Side-chain replacements in a minibinder against TorS

The target is the TMAO reductase system sensor TorS from Thalassobacter.

Target sequence: MIDWDRVAELRDEIGAEDLATVIEMFLEEVAEKLQEVMDGSSKAALSEDMHFLRSSALNIGFLKLAEMCAAVEEKAGVGHLNADIAAISACYEASAKELREHEGIRAA

Starting binder sequence: NDEEVREVKEILRAALREKKEVRREVRRVRREAEESDDEEAEEKAKRLAMILTLLRMLIIILLEIFRRMRREERERQQ

Folding the sequences together gives this model.
């Protein structure tokens, strides 16, 4: 679900003090984009929104989320994907919870 | 190059701070535009949202620069 080597790499690149801030920025972007997709308020095509989500996920090591977004991006325009979007949202919630609870993310 | 790392880190911190402030403003202006059906407020929200997109792009570029600098340092230590 999470690429902990990527998380550790990011920490080493930018420092523990800045790690939490960068991660929270990407988490906020993912949450906001998912809300827009789920409530139908997004003005972008679904494939564009999935690309955005995949990019954000990869930056913080959310491998499973990135995989799910890539799959939906490939299927965009061929059908109704509400169940897939709900699964993506659940994966985000689980990944975000696990990442925030990990001791290596806290600035201490 | 420790000075370059420090300079890029300061730019990252400034970009993160600015993005947080602009995001807060976008949310406020959008709420006001919806409550008052104000076309001018809606256009302001669009301009601020564009700034958010640019700041996101800058932060991603800075993270890629960090990754490249770390890789180069590792190669020099071999």
């Amino acid at each position: 679900m999470i690429d902990w080597d990527r998380v550790a790499e990011l920490r080493d690149e930018i420092g523990a003090e800045d790690l939490a801030t960068v991660i929270e920025m990407f988490l906020e972007e993912v949450a906001e984009k998912l809300q827009e997709v789920m409530d139908g308020s997004s003005k972008a095509a679904l494939s564009e929104d999935m690309h955005f989500l995949r990019s954000s996920a990869l930056n913080i090591g959310f491998l499973k989320l990135a995989e799910m977004c890539a799959a939906v991006e490939e299927k965009a325009g061929v059908g109704h994907l509400n169940a897939d979007i709900a699964a993506i949202s659940a994966c985000y919630e689980a990944s975000a919870k696990e990442l925030r609870e990990h001791e290596g993310i806290r600035a201490a | 190059n420790d000075e370059e790392v420090r300079e890029v880190k300061e730019i990252l911190r400034a970009a993160l701070r600015e993005k947080k402030e602009v995001r807060r403003e976008v949310r406020r202006v959008r709420r006001e535009a919806e409550e008052s059906d104000d076309e001018e407020a809606e256009e302001k929200a669009k301009r601020l949202a564009m700034i958010l997109t640019l700041l996101r792009m800058l932060i991603i570029i800075l993270l890629e620069i960090f990754r490249r600098m770390r890789r180069e340092e590792r190669e020099r230590q071999q």

All structures and binding outcomes here come from prediction, and none has been measured.

Problem: What is the expected effect of the binder replacement Phe66Leu?

Solution: It is expected to enhance binding. Phe66, on the second helix, rests against target Glu13 and Ile14, whereas leucine only grazes them. Binder Arg70 gains contact with target Asp12, so the smaller side chain may let this end of the helix settle better. This mutant becomes the parent for further replacements.

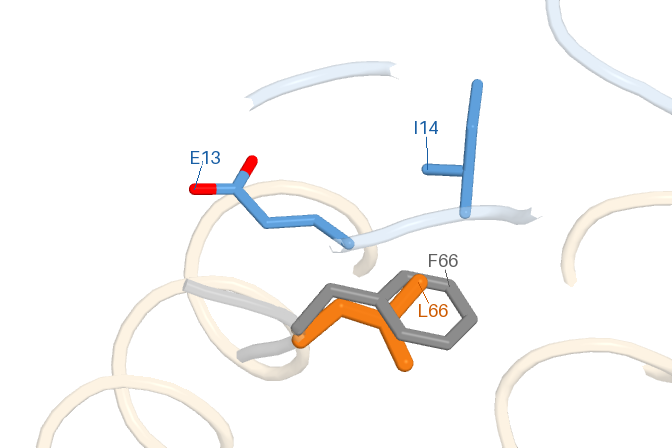
Phe66Leu beside target Glu13 and Ile14, with the old side chain gray, the new one orange and target residues blue. Only one of the repeated predictions is pictured each time, with dashes for its possible hydrogen bonds; the text counts only contacts that most of the models share.

Problem: What do Arg13Tyr and Arg70Lys together do to affinity?

Solution: They sharply lower predicted affinity. In the parent, Arg13 forms salt bridges with target Glu17 and Asp18, and Arg70 with target Asp12. The mutant cannot be placed reliably, so disruption of these pairs is only a possible cause. The parent stays.

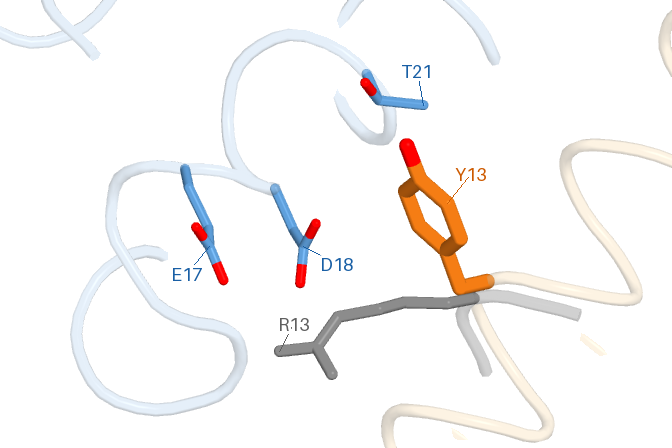
Arg13Tyr near target Glu17, Asp18 and Thr21.

Problem: Can a mutant with Arg56Tyr and Ile60Met out-bind the parent?

Solution: Yes, it is predicted to. Tyr56, on the second helix, gives up arginine's salt bridge to target Glu29 and hydrogen bond to Ser56, but lies against Met25 as well as Glu29 and Phe52. Met60 touches target Phe26, as isoleucine does. A ring plausibly suits this largely nonpolar patch, though neither replacement is tested alone. Both are carried forward.

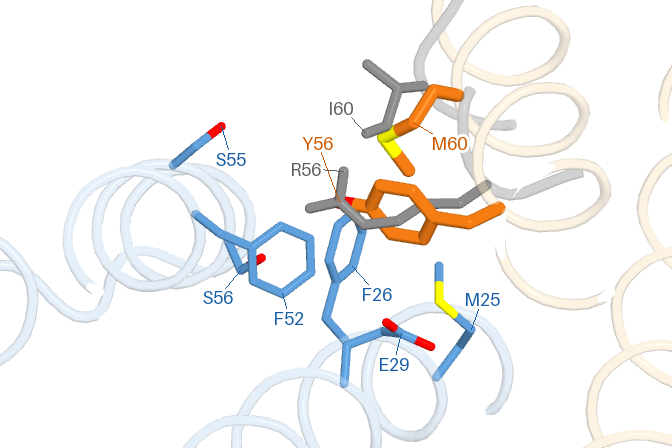
Arg56Tyr and Ile60Met among target Met25, Phe26, Glu29, Phe52 and Ser56.

Problem: Would Lys46Val with Tyr56Asp help or hurt the interaction?

Solution: The pair badly hurts predicted binding and is dropped. Binder position 46 has no lasting target contact either way. Asp56 keeps target Met25 but loses Glu29 and Phe52, and the binder shifts. A short acid probably covers this patch poorly and may be repelled by Glu29.

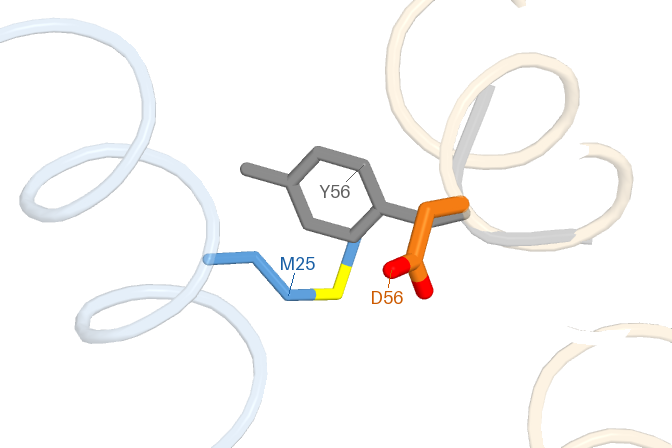
Tyr56Asp beside target Met25, with the old binder overlaid on the new pose.

Problem: Is binding tighter, looser or the same with Tyr56Met and Leu63Trp?

Solution: Much looser, by prediction, so the parent stays. Its Tyr56 covers target Met25, Glu29 and Phe52, while its Leu63 fits against target Val22 and Phe26. No dependable arrangement emerges for the mutant. Tryptophan may be too bulky, or the loss of the tyrosine ring may matter.

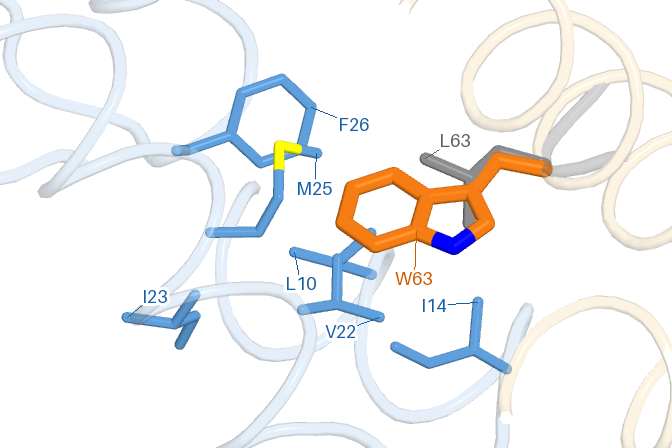
Leu63Trp overlaid on the parent's pose, near target Leu10, Ile14, Val22 and Phe26.

Problem: What would you expect from Arg13His with Arg27Tyr?

Solution: Expect much weaker binding. On the first helix, His13 trades salt bridges with target Glu17 and Asp18 for a hydrogen bond to Asp18. Tyr27 likewise trades bridges with target Glu28 and Glu32 for a hydrogen bond to Glu32. Losing positive charge against these acids is the likely cost. Neither is kept.

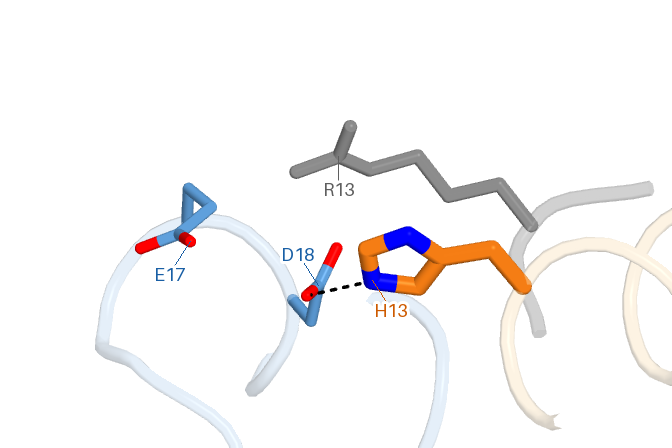
Arg13His beside target Glu17 and Asp18.

Problem: How are Arg13Lys and Arg67Ala expected to affect binding?

Solution: They are expected to diminish it greatly. Lys13 pairs with target Asp18 but not Glu17, which also loses its bridge to binder Lys9. Ala67 still touches target Glu13, but binder Leu63 and Arg70 lose some packing. Arginine's reach at 13 or its charge at 67 may matter. The parent stays.

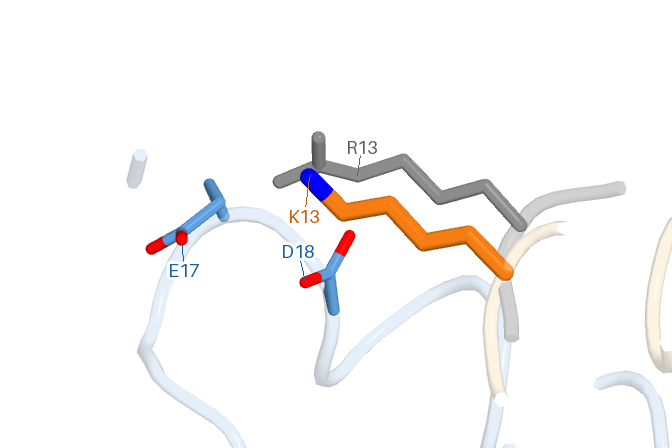
Arg13Lys beside target Glu17 and Asp18.

Problem: What do Arg13Val, Lys19Glu, Leu63Tyr and Arg70Gln do to affinity?

Solution: They lower predicted affinity steeply and are discarded. The mutant has no trustworthy placement. It removes the parent's charged partners for target Asp12, Glu17 and Asp18, puts an acid where Lys19 meets target Glu29, and enlarges the side chain facing target Val22 and Phe26. Any of these could contribute.

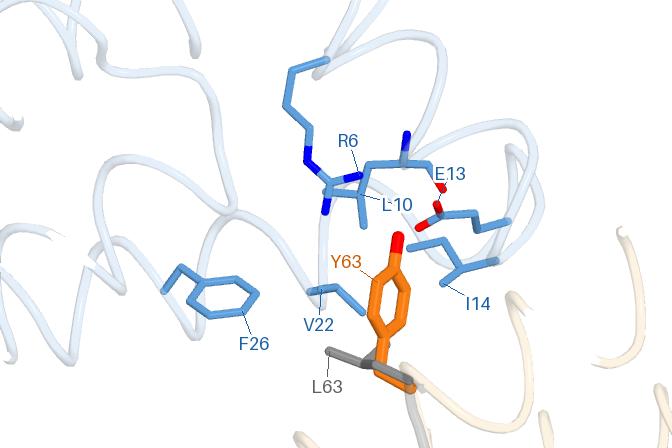
Leu63Tyr overlaid on the parent's pose, near target Leu10, Ile14, Val22 and Phe26.

Problem: Can a mutant with Lys9Glu, Arg27Tyr, Met60Phe and Arg67Gly out-bind the parent?

Solution: No, it is predicted to fall far short, and the parent stays. There, Lys9 and Arg27 pair with target acids, Met60 touches target Phe26, and Arg67 touches target Glu13. The mutant's position is too uncertain to yield contacts. Lost positive charge is a suspect, as is glycine's tendency to destabilize helices.

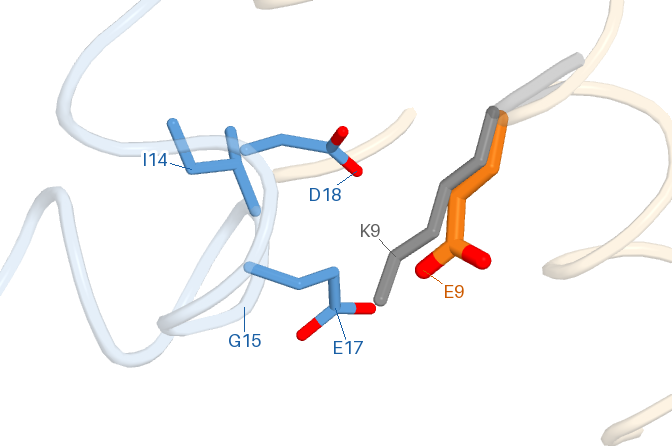
Lys9Glu overlaid on the parent's pose, near target Ile14, Gly15, Glu17 and Asp18.

Problem: Would Lys19Trp alone help or hurt?

Solution: It hurts modelled binding and is not kept. Tryptophan preserves contact with target Met25 but cannot replace lysine's salt bridge to Glu29. The binder shifts, and its Lys9 lets go of target Glu17 and the Ile14 backbone. The lost charge may help hold the parent in place.

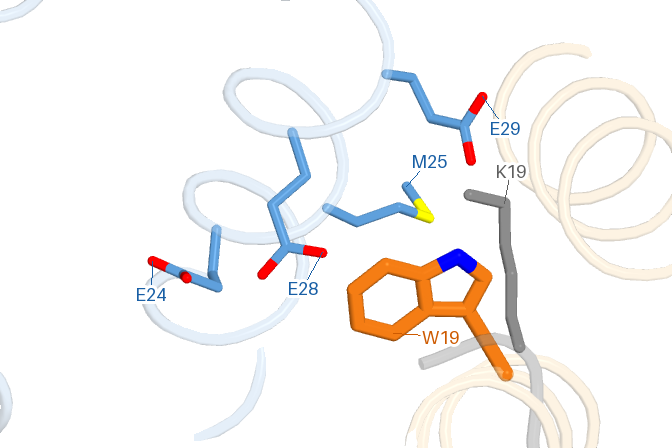
Lys19Trp among target Glu24, Met25, Glu28 and Glu29.

Problem: What is the verdict on Lys9Glu with Leu66Val: tighter, looser or the same?

Solution: Far looser, as computed. The parent's Lys9 bonds to target Glu17 and the Ile14 backbone, and its Leu66 also touches target Ile14. The mutant finds no convincing fit. Glutamate could repel the nearby acids, and valine is shorter and less suited to a helix. The parent stays.

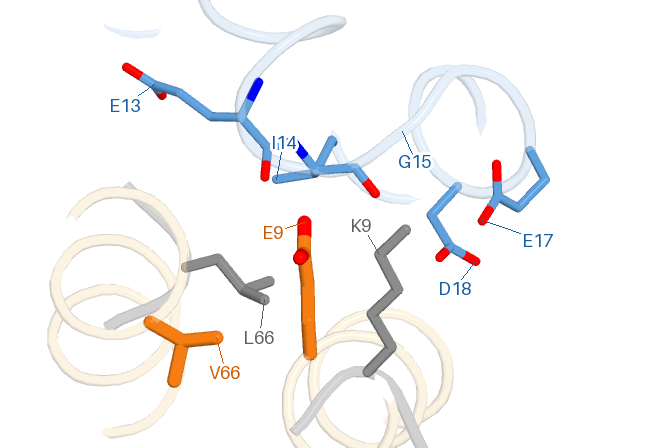
Lys9Glu and Leu66Val overlaid on the parent's pose, near target Glu13, Ile14, Glu17 and Asp18.

Problem: What would you expect from Leu12Met, Arg27Lys, Arg67Lys and Arg70His?

Solution: Expect roughly unchanged binding. Met12 lies against target Asp18 and Val22, where leucine only brushes Val22, and Lys67 maintains contact with target Glu13. However, Lys27 and His70 lack the arginines' salt bridges. Added packing may offset the lost charge pairs. The parent stays.

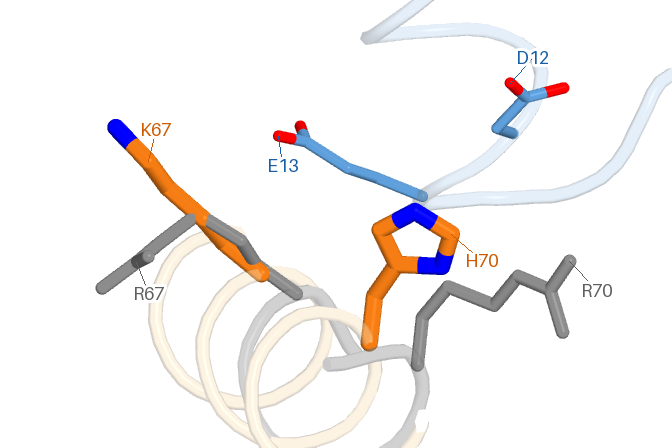
Arg70His and Arg67Lys beside target Asp12 and Glu13.

Problem: What is the expected effect of Leu12Phe, Lys19Trp, Leu52Lys and Arg67Gln?

Solution: They are expected to enhance binding. Phe12 goes beyond leucine's light touch to cover target Ile14, Asp18 and Val22. Trp19 lies on target Met25 and Glu28 and hydrogen-bonds to Glu29. Binder position 52, previously unengaged, now bridges to target Glu28, Glu29 and Glu32. The binder shifts, and its position 67 moves from target Glu13 to Arg6. Since Lys19Trp alone is unfavorable, Lys52 may supply the charge it removes, but no replacement can take sole credit. All four are carried forward.

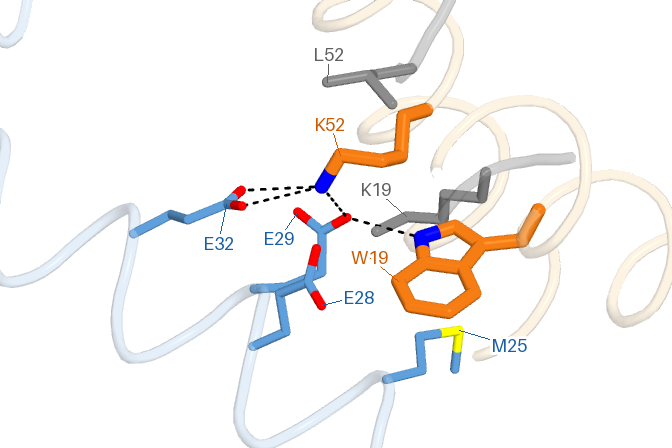
Lys19Trp and Leu52Lys among target Met25, Glu28, Glu29 and Glu32.

Problem: What do Arg13Tyr and Lys52Tyr do to affinity?

Solution: They lower predicted affinity and are dropped. Binder position 13 now only skims the target with either side chain. Tyr52 exchanges lysine's salt bridges for a hydrogen bond to target Glu28, which makes it the likelier cause.

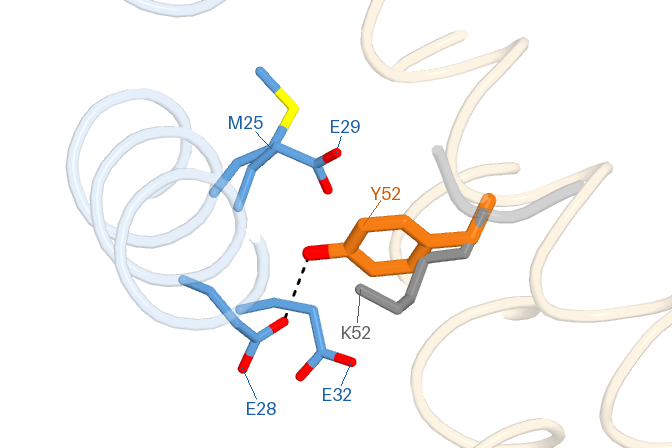
Lys52Tyr near target Met25, Glu28, Glu29 and Glu32.

Problem: Can the Asp37Pro mutant out-bind the parent?

Solution: No, the prediction is a tie. This position lies in the binder's loop, where neither side chain has a lasting target contact. The parent stays.

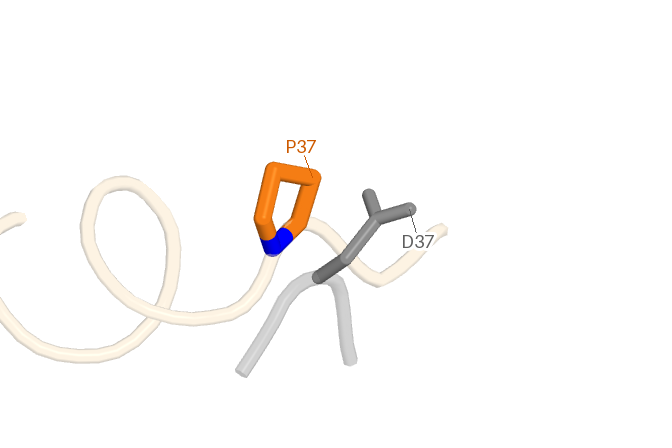
Asp37Pro, with no target residue close enough to draw.

Problem: Would Lys20Asn help or hurt?

Solution: Neither, by prediction. Lys20, on the first helix, rests on target Thr21, which the shorter asparagine hardly reaches. That contact seems to contribute little, and the parent stays.

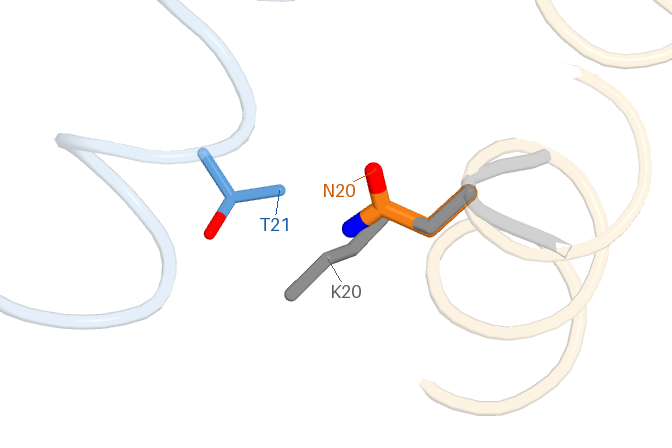
Lys20Asn beside target Thr21.

Problem: Is binding tighter, looser or the same with Lys52Tyr alone?

Solution: Looser, as modelled. Salt bridges to target Glu28, Glu29 and Glu32 give way to a hydrogen bond with Glu28, and binder Trp19 loses its hold on target Glu28 and Glu29. This isolated replacement supports the inference that the acidic cluster favors a positive partner. Lys52 stays.

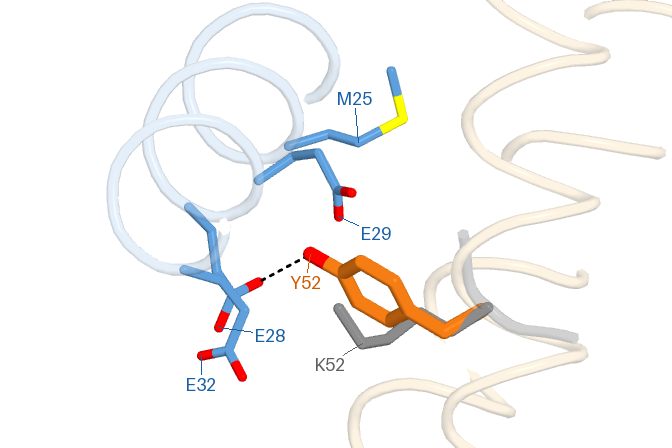
Lys52Tyr alone, near target Met25, Glu28, Glu29 and Glu32.

The best design carries Leu12Phe, Lys19Trp, Leu52Lys, Arg56Tyr, Ile60Met, Phe66Leu and Arg67Gln, and is predicted to bind far better than the starting binder.

Final sequence: NDEEVREVKEIFRAALREWKEVRREVRRVRREAEESDDEEAEEKAKRLAMIKTLLYMLIMILLEILQRMRREERERQQ

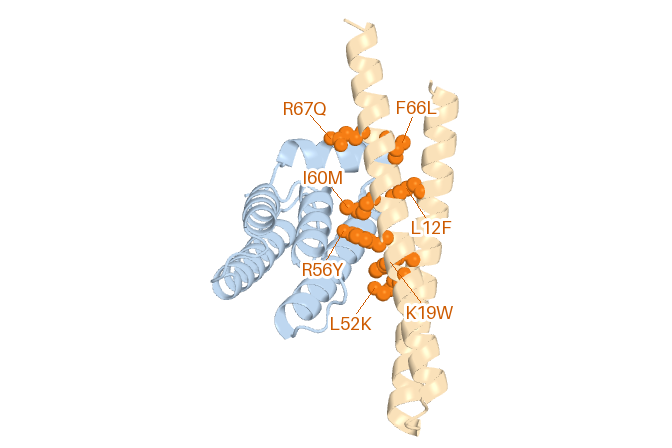
The final complex, with the target pale blue, the binder pale orange and side chains that differ from the start as orange spheres.

The predictions favor a binder with a nonpolar center and a positive rim. In the center, aromatic Phe12 covers target Ile14 and Val22, while binder Leu16, Trp19, Tyr56 and Ile59 surround target Met25, and Tyr56 also reaches target Phe52. Binder Met60 and Leu63 meet target Ile60 and Leu10 respectively, and leucine is preferred to phenylalanine at binder position 66. Around the rim, binder Lys52, Arg23 and Arg27 engage the target's acids from Glu24 to Glu32, Lys9 pairs with target Glu13, and Arg74 with target Glu9.

The predictions disfavor trading the binder's lysine at 52 for tyrosine, or its lysine at 19 for tryptophan without accompanying changes. Acids at binder positions 9, 19 or 56, large rings at 63, and replacement of Arg13 while it bridges to the target also look best avoided, although that evidence comes only from combined replacements.